# Fitting a helical minibinder to a phage tail tube protein

A surface of strands and loops poses a mixed chemical problem: a binder must cover nonpolar side chains while satisfying the exposed backbone groups and charges among them. The target here is the tail tube protein of an Acinetobacter phage, and the binder has 75 residues. All structures and binding effects described are computed predictions, not measurements.

Target sequence: MATTKGVLTQGTHVWILHGTTPTLTRILCVKTIAWGDDTITDIPNTCLDEETTATSEDGLKTPGDGSLVIDTDSRNATHMVLLEAAQLKEVVGIYVGWSDGVGVPTVNGSVVELPDTRSWSSATARLRKNNAVYDPDSLVNHTIGFKRQTEVIDEFKVNP

Starting binder: QQQQRQRDRYDQYAKLRRQMFQLFLALKRRAKARKNGKGGKSAKAEQEAADLSIAKLAYKSFKVRREKRQQRRQS

Co-folded model of the target and the binder:
Amino acid sequence: MATTKGVLTQGTHVWILHGTTPTLTRILCVKTIAWGDDTITDIPNTCLDEETTATSEDGLKTPGDGSLVIDTDSRNATHMVLLEAAQLKEVVGIYVGWSDGVGVPTVNGSVVELPDTRSWSSATARLRKNNAVYDPDSLVNHTIGFKRQTEVIDEFKVNP
Amino acid sequence: QQQQRQRDRYDQYAKLRRQMFQLFLALKRRAKARKNGKGGKSAKAEQEAADLSIAKLAYKSFKVRREKRQQRRQS
């Protein structure tokens, strides 16, 4: 049966690679994730006879800032892991698996494996914790900002 | 046009490599400043080492996956 839509955002899963072990932790019940746009800086351009930019030299200056939103649930251990990592401003790998498959990432000794039966978007970022929102008649939520250190890398599902 | 697709992928890899190298340098500099600073030396030093290790692992892992994908295209 053919699908009537493209890839749905329902069924998108988010993991962070973090810590000294290290550990891949799936963050359950993520409300939204946004990678942010890369920042484009006007180069002082009277002399653009140079190649790519000086810094990351992606030519676009810096990777963008992203965010994750959770409706914070203190019983959800993965929310607590995320909040602690953000409080400590850890550098993490962020791995987003698309809904076009159900594979999970693994870290096996010295590499992170991403199954090619699913599409993935990933980046390395430093986490930041934003303030909680205390709406009088709703759930407490947190927006976890992250400063991406790389562009977002897409690795598409390999179809048979 | 096969040549152009290969060149585009090479450019993306080169860009990622530069981004990761700059990140490695920044994390090493941060660890050096921590060594000279005050505060909880073992806890913060351990986190700085973990930050660097995470960045290196993510990059190494991407290289491994990229090589596997390239080999698959040759077959």
């Amino acid at each position: 049966m053919a699908t009537t839509k493209g890839v749905l955002t329902q069924g998108t899963h988010v993991w962070i690679l973090h810590g000294t072990t290290p550990t891949l932790t799936r963050i359950l019940c993520v409300k939204t994730i946004a990678w942010g746009d890369d920042t484009i800086t006007d180069i002082p351009n009277t002399c653009l006879d140079e190649e790519t930019t000086a810094t990351s030299e992606d030519g676009l200056k810096t990777p963008g800032d992203g965010s994750l939103v959770i409706d914070t649930d203190s019983r959800n251990a993965t929310h607590m892991v995320l909040l602690e990592a953000a409080q400590l401003k850890e550098v993490v790998g962020i791995y987003v698996g698309w809904s076009d498959g159900v594979g999970v990432p693994t870290v096996n000794g010295s590499v992170v494996e991403l199954p090619d039966t699913r599409s993935w978007s990933s980046a390395t970022a430093r986490l930041r914790k934003n303030n909680a929102v205390y709406d009088p008649d709703s759930l407490v939520n947190h927006t976890i900002g992250f400063k991406r250190q790389t562009e977002v890398i897409d690795e598409f599902k390999v179809n048979p | 046009q096969q040549q152009q697709r290969q060149r585009d992928r090479y450019d993306q890899y080169a860009k990622l490599r530069r981004q990761m190298f700059q990140l490695f340098l920044a994390l090493k500099r941060r660890a050096k400043a921590r060594k000279n600073g005050k505060g909880g030396k073992s806890a913060k030093a351990e986190q700085e080492a973990a930050d660097l290790s995470i960045a290196k692992l993510a990059y190494k892992s991407f290289k491994v996956r990229r090589e596997k994908r390239q080999q698959r295209r040759q077959s």

Each mutant is made from, and compared with, the best design so far, called the incumbent. Residues belong to the binder unless marked as the target's.

## Polar contacts and their neighbours

Q: Arg30, in helix 1, lies near the like charge of target Arg126. What does R30Q do?

A: It is predicted to impair binding. Gln30 only grazes target Arg126; elsewhere, Ile54 gains target Val91 and Phe62 loses target Glu155. Removing an apparent repulsion ought to help, and the contacts do not explain why it fails to.

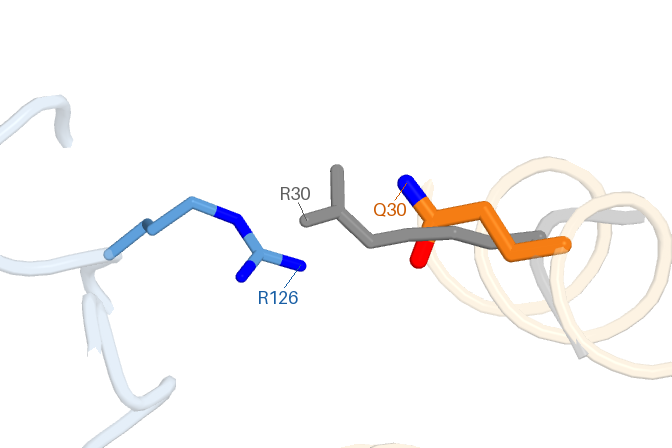
R30Q beside target Arg126, with the old side chain gray, the new one orange and the target's residues blue. Only one of the repeated predictions is pictured each time, with dashes for its possible hydrogen bonds; a bond that most other predictions lack is treated as absent in the text.

Q: Gln12, in helix 1, just brushes target Glu151. How does Q12Y fare?

A: The mutant is a poorer predicted binder, although Tyr12 hydrogen-bonds to the backbone of target Val152. That bond may not repay the cost of accommodating a bulky ring.

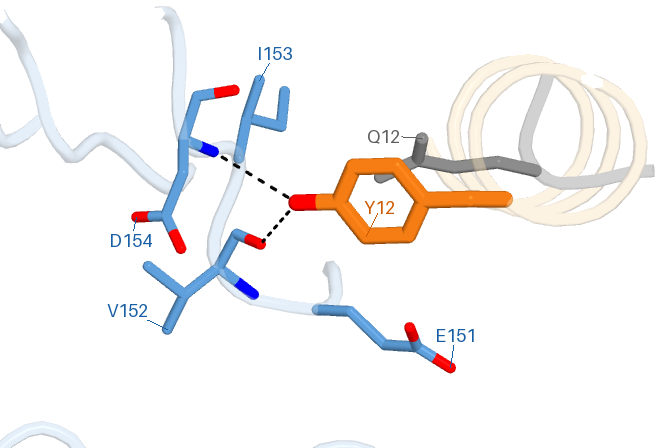
Q12Y with target Glu151, Val152, Ile153 and Asp154.

Q: Leu16 packs against target Thr150 and Ile153. Asp51, in helix 2, touches target Val91, hydrogen-bonds to its backbone and forms a salt bridge with target Arg126. What follows from L16I/D51N?

A: Predicted binding is about the same, and the incumbent stays. Ile16 meets target Glu151 and Ile153, while neutral Asn51 keeps both contacts with target Val91 but loses the salt bridge. Gains elsewhere, including a hydrogen bond from Gln19 to target Glu151, may compensate.

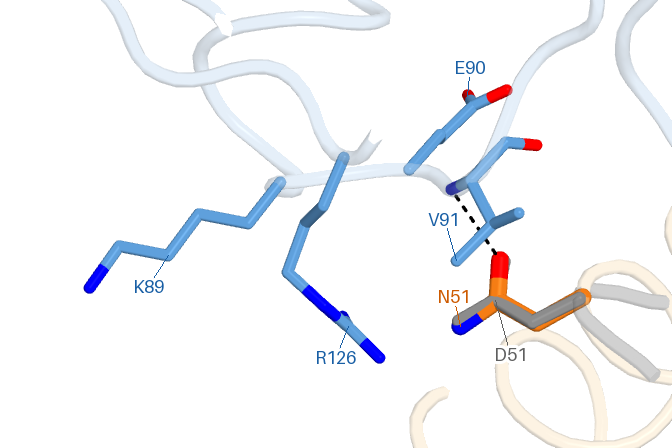
D51N with target Lys89, Glu90, Val91 and Arg126.

Q: Lys15 touches target Asp58 and pairs with target Glu151. Arg65 pairs with target Glu155, rests on target Leu114 and hydrogen-bonds to the backbone of target Val112. What about K15H/R65K?

A: The pair is predicted to impair binding. The binder sits differently, and neither new residue holds a lasting contact. Histidine is mostly neutral and lysine lacks arginine's broad hydrogen-bonding head, so either change could be responsible.

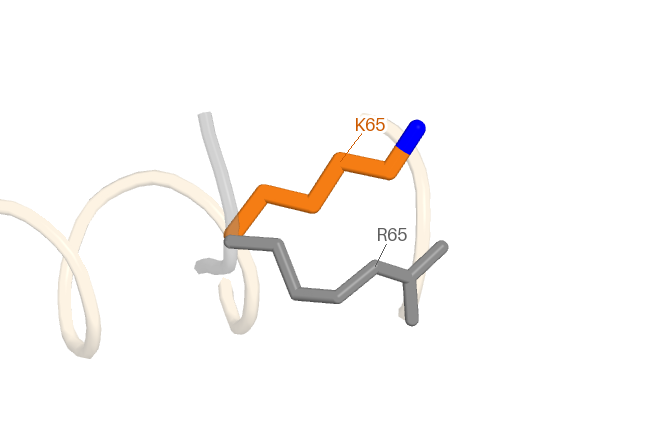
R65K, with the old binder laid onto the new pose.

Q: Lys60, in helix 2, skims target Ser110 and Val111. Does K60N matter?

A: Yes, it gives a poorer predicted binder. Asn60 skims the same residues, but Leu57 loses target Leu17 and Phe62 loses target Glu155. Asparagine's weaker preference for helices may be the cause.

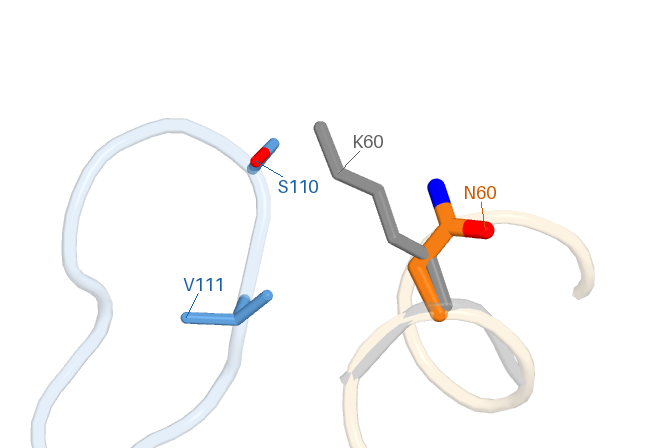
K60N with target Ser110 and Val111.

## Around target residues 88 to 95 and the adjoining surface

Q: Leu23 rests on target Gln149, and Gln47 hydrogen-bonds to the backbone of target Leu88. What does L23A/Q47F do?

A: It is predicted to impair binding greatly. No reliable binding arrangement emerges. Alanine offers less packing surface and a phenylalanine side chain cannot replace the hydrogen bond, so both are plausible causes.

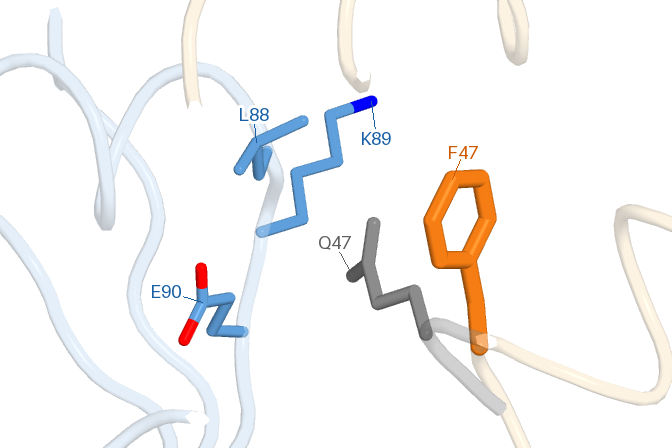
Q47F with target Leu88, Lys89 and Glu90.

Q: L23P/D51S changes Leu23, on target Gln149, and Asp51, on target Val91 and Arg126. What is the result?

A: This is a poorer predicted binder. Ser51 keeps target Val91 but forms no salt bridge, and the binder shifts, bringing Pro23 against target Thr25, Ala77 and Thr78. Proline may distort helix 1, though its effect is not isolated.

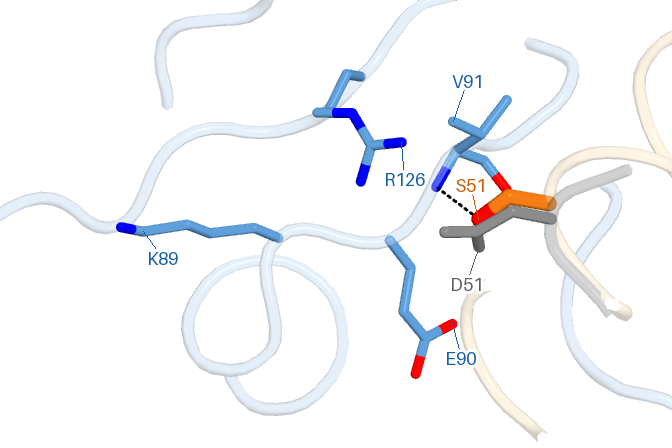
D51S with target Lys89, Glu90, Val91 and Arg126.

Q: Gln22 has no consistent partner, while Gln47 bonds to the backbone of target Leu88. How does Q22E/Q47T compare?

A: It is a far poorer predicted binder. Glu22 also lacks a partner, and Thr47 merely grazes target Leu88 and Glu90. Threonine is probably too short for the backbone bond, although the added negative charge could also contribute.

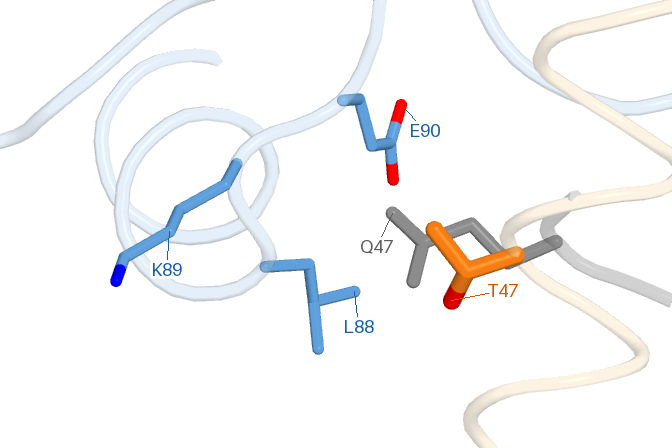
Q47T with target Leu88, Lys89 and Glu90.

Q: Ile54, in helix 2, contacts target Leu17, His18, Pro22 and Val92. What happens with I54A?

A: The mutation is predicted to impair binding severely, and the binder can no longer be placed with confidence. A lone methyl group probably cannot cover this largely nonpolar patch.

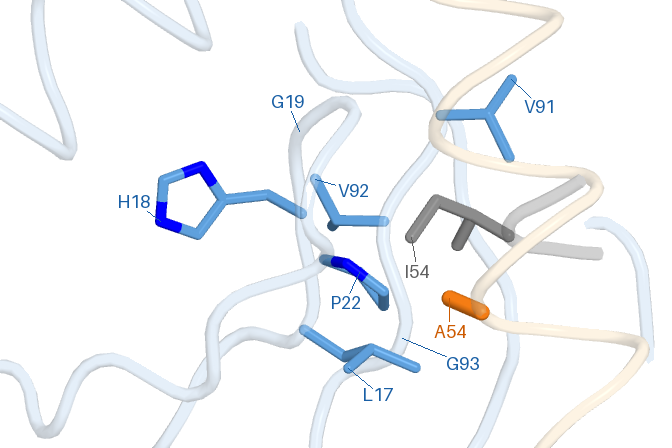
I54A laid onto the earlier design's pose, near target Leu17, His18, Pro22 and Val92.

Q: Leu23 touches target Gln149, and Glu46 touches target Thr20. What comes of L23V/E46D?

A: The result is a much poorer predicted binder, with no dependable docking position. Both side chains are shorter and less suited to helices, which may matter, but their effects cannot be separated.

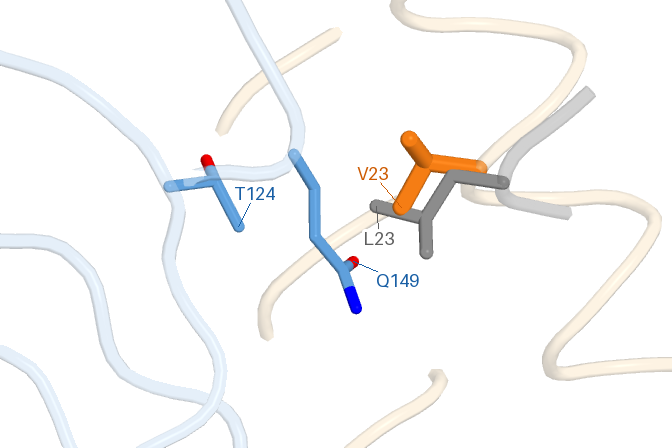
L23V with target Thr124 and Gln149.

Q: Ala58, in helix 2, lightly touches target Tyr95 and Thr124. How does A58H fare?

A: Predicted binding is essentially unchanged, so the mutation is not kept. His58 packs against target Tyr95, Ser122 and Ala123 and hydrogen-bonds to target Ser122 and Thr124. The cost of stripping water from these polar groups may cancel the gain.

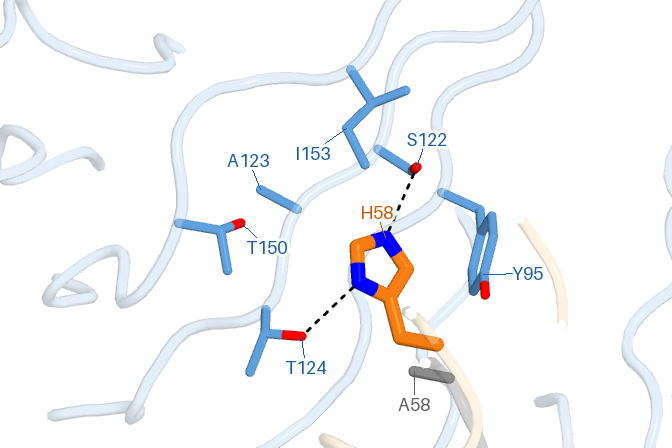
A58H with target Tyr95, Ser122, Ala123 and Thr124.

## Charges on helix 1

Q: Arg30 sits close to target Arg126. What does R30F do?

A: It is predicted to impair binding sharply, leaving no trustworthy model of the complex. Since glutamine also fares worse here, arginine may support the helix or the overall charge balance in ways that direct contacts do not reveal.

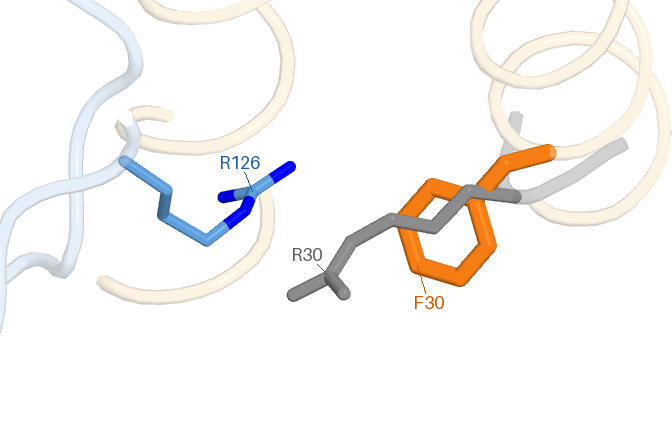
R30F laid onto the earlier design's pose, beside target Arg126.

Q: Lys15 touches target Asp58 and forms a salt bridge with target Glu151. What follows from K15R?

A: The mutant is a better predicted binder and becomes the incumbent. Arg15 keeps the bridge and packs against target Glu151 and Lys61, despite the latter's like charge. Gln19 also gains a hydrogen bond to target Glu151. Arginine's longer reach and flat head probably engage that glutamate more fully.

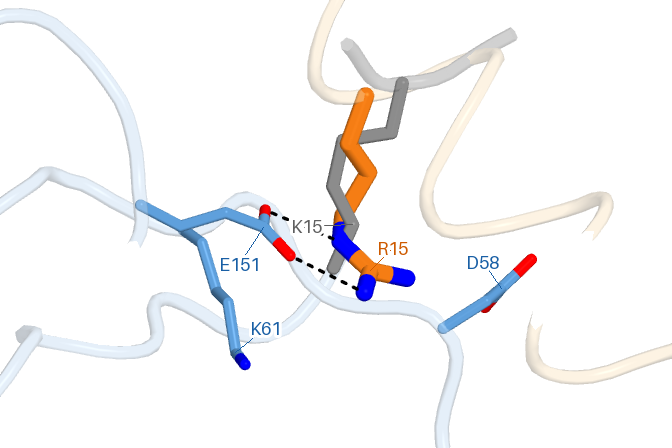
K15R with target Asp58, Lys61 and Glu151.

## The packing faces of both helices

Q: Met20 lies on target Thr150, and Leu57 on target Leu17, Ser110, Val111 and Val112. With K15R in place, what does M20N/L57V do?

A: It is predicted to improve binding, and both mutations join the incumbent. Asn20 hydrogen-bonds to target Thr124, while Val57 trades target Val112 for target Pro22. Arg9 now bonds to the backbone of target Asp154, and Gln12 and Tyr13 reach target Ile153, although Ser61 and Arg69 lose some packing. The smaller side chains may let helix 1 settle closer, but neither can be credited alone.

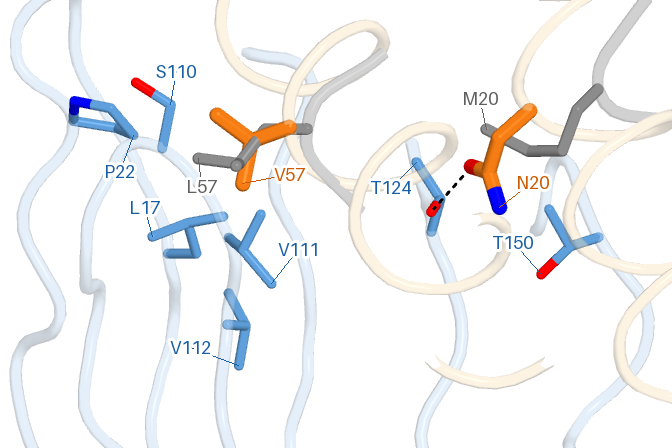
M20N/L57V with target Leu17, Pro22, Ser110, Val111, Thr124 and Thr150.

Q: Leu23 still rests on target Gln149, and Ser61 hydrogen-bonds to the backbone of target Val112. What about L23Y/S61G?

A: This mutant is a far poorer predicted binder. Tyr23 adds target Thr124, but Gly61 loses the bond, and the recently gained contacts of Arg9, Gln12 and Tyr13 disappear. Glycine may loosen helix 2, though the larger ring could share the blame.

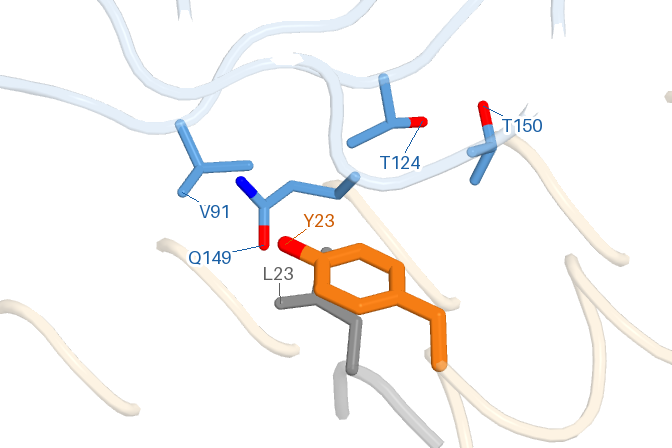
L23Y with target Val91, Thr124, Gln149 and Thr150.

Q: Leu16 now contacts target Thr150, Glu151 and Ile153, and Leu23 contacts target Gln149. How does L16I/L23Y compare?

A: Together they are predicted to impair binding. Ile16 loses target Thr150, while Tyr23 spreads over target Val91, Thr124 and Gln149. Either new shape could disturb the seating of helix 1.

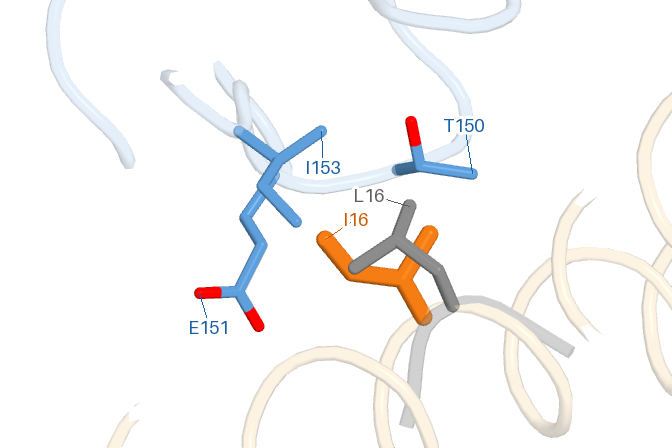
L16I in the double mutant, with target Thr150, Glu151 and Ile153.

Q: What happens with L16I alone, where Leu16 meets those same three target residues?

A: It yields a poorer predicted binder. Ile16 keeps all three partners and Gln12 even gains hydrogen bonds, so the contacts offer no explanation. Branching next to the backbone may suit the helix less well, a cost perhaps masked in the earlier L16I/D51N.

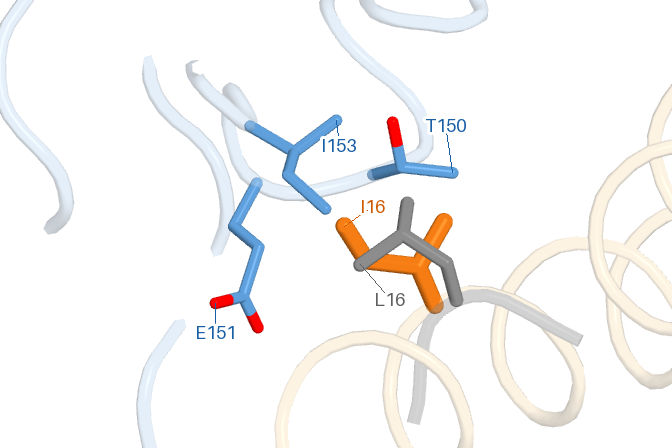
L16I alone, with target Thr150, Glu151 and Ile153.

Q: Lys60 skims target Ser110 and Val111, and Val64 packs against target Val111. What does K60M/V64I do?

A: Predicted binding stays about level, and the incumbent remains. Met60 only brushes target Ser110, and Ile64 target Val111. These positions are probably too peripheral for extra nonpolar surface to pay.

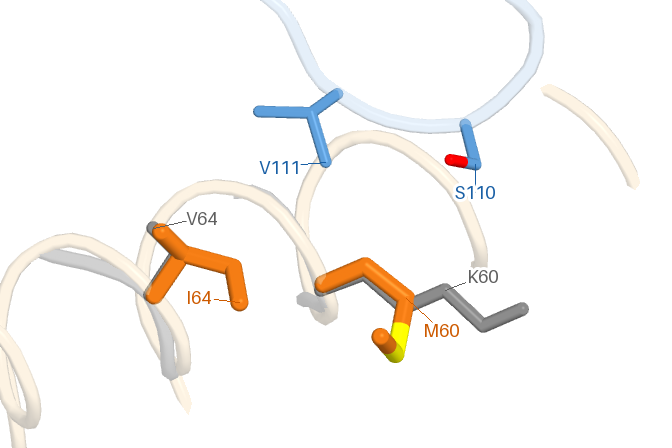
K60M/V64I with target Ser110 and Val111.

## The whole interface

The best design carries K15R/M20N/L57V. It is a far better predicted binder than the start, and its interface is modelled with confidence.

Final binder: QQQQRQRDRYDQYARLRRQNFQLFLALKRRAKARKNGKGGKSAKAEQEAADLSIAKVAYKSFKVRREKRQQRRQS

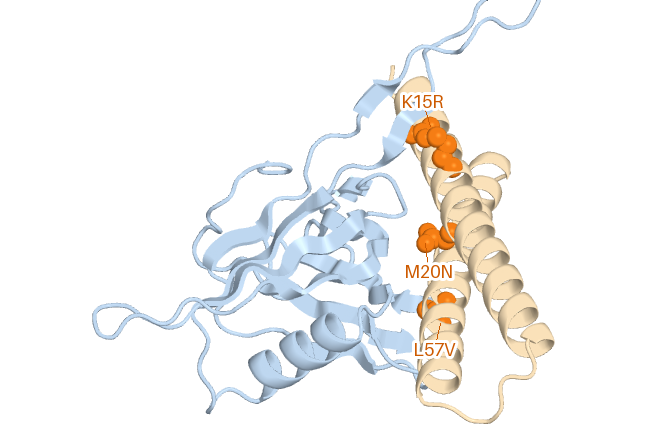
The final complex, with the target pale blue, the binder pale orange and the side chains changed by K15R/M20N/L57V as orange spheres.

On helix 1, the predictions favor arginine at 15 and glutamine at 19 to engage target Glu151, with leucines at 16 and 23 along target residues 149 to 153. They favor asparagine at 20, bonded to target Thr124, in combination with valine at 57 on helix 2. Arginine is also preferred at 30, despite the like charge nearby.

On helix 2, they favor a substantial nonpolar side chain at 54, against target Leu17, Pro22 and Val92. Polar side chains at 47, 51 and 61 should reach the target's backbone, while Arg65 and Lys68 pair with target Glu155 and Glu113, respectively.

The predictions argue against trimming Ile54 to alanine, or placing tyrosine at 12, isoleucine at 16 or asparagine at 60. With less certainty, since the evidence comes from double mutants, they discourage replacing Leu23, Gln47, Ser61 or Arg65. Extra contacts from a larger side chain do not by themselves make a better predicted binder.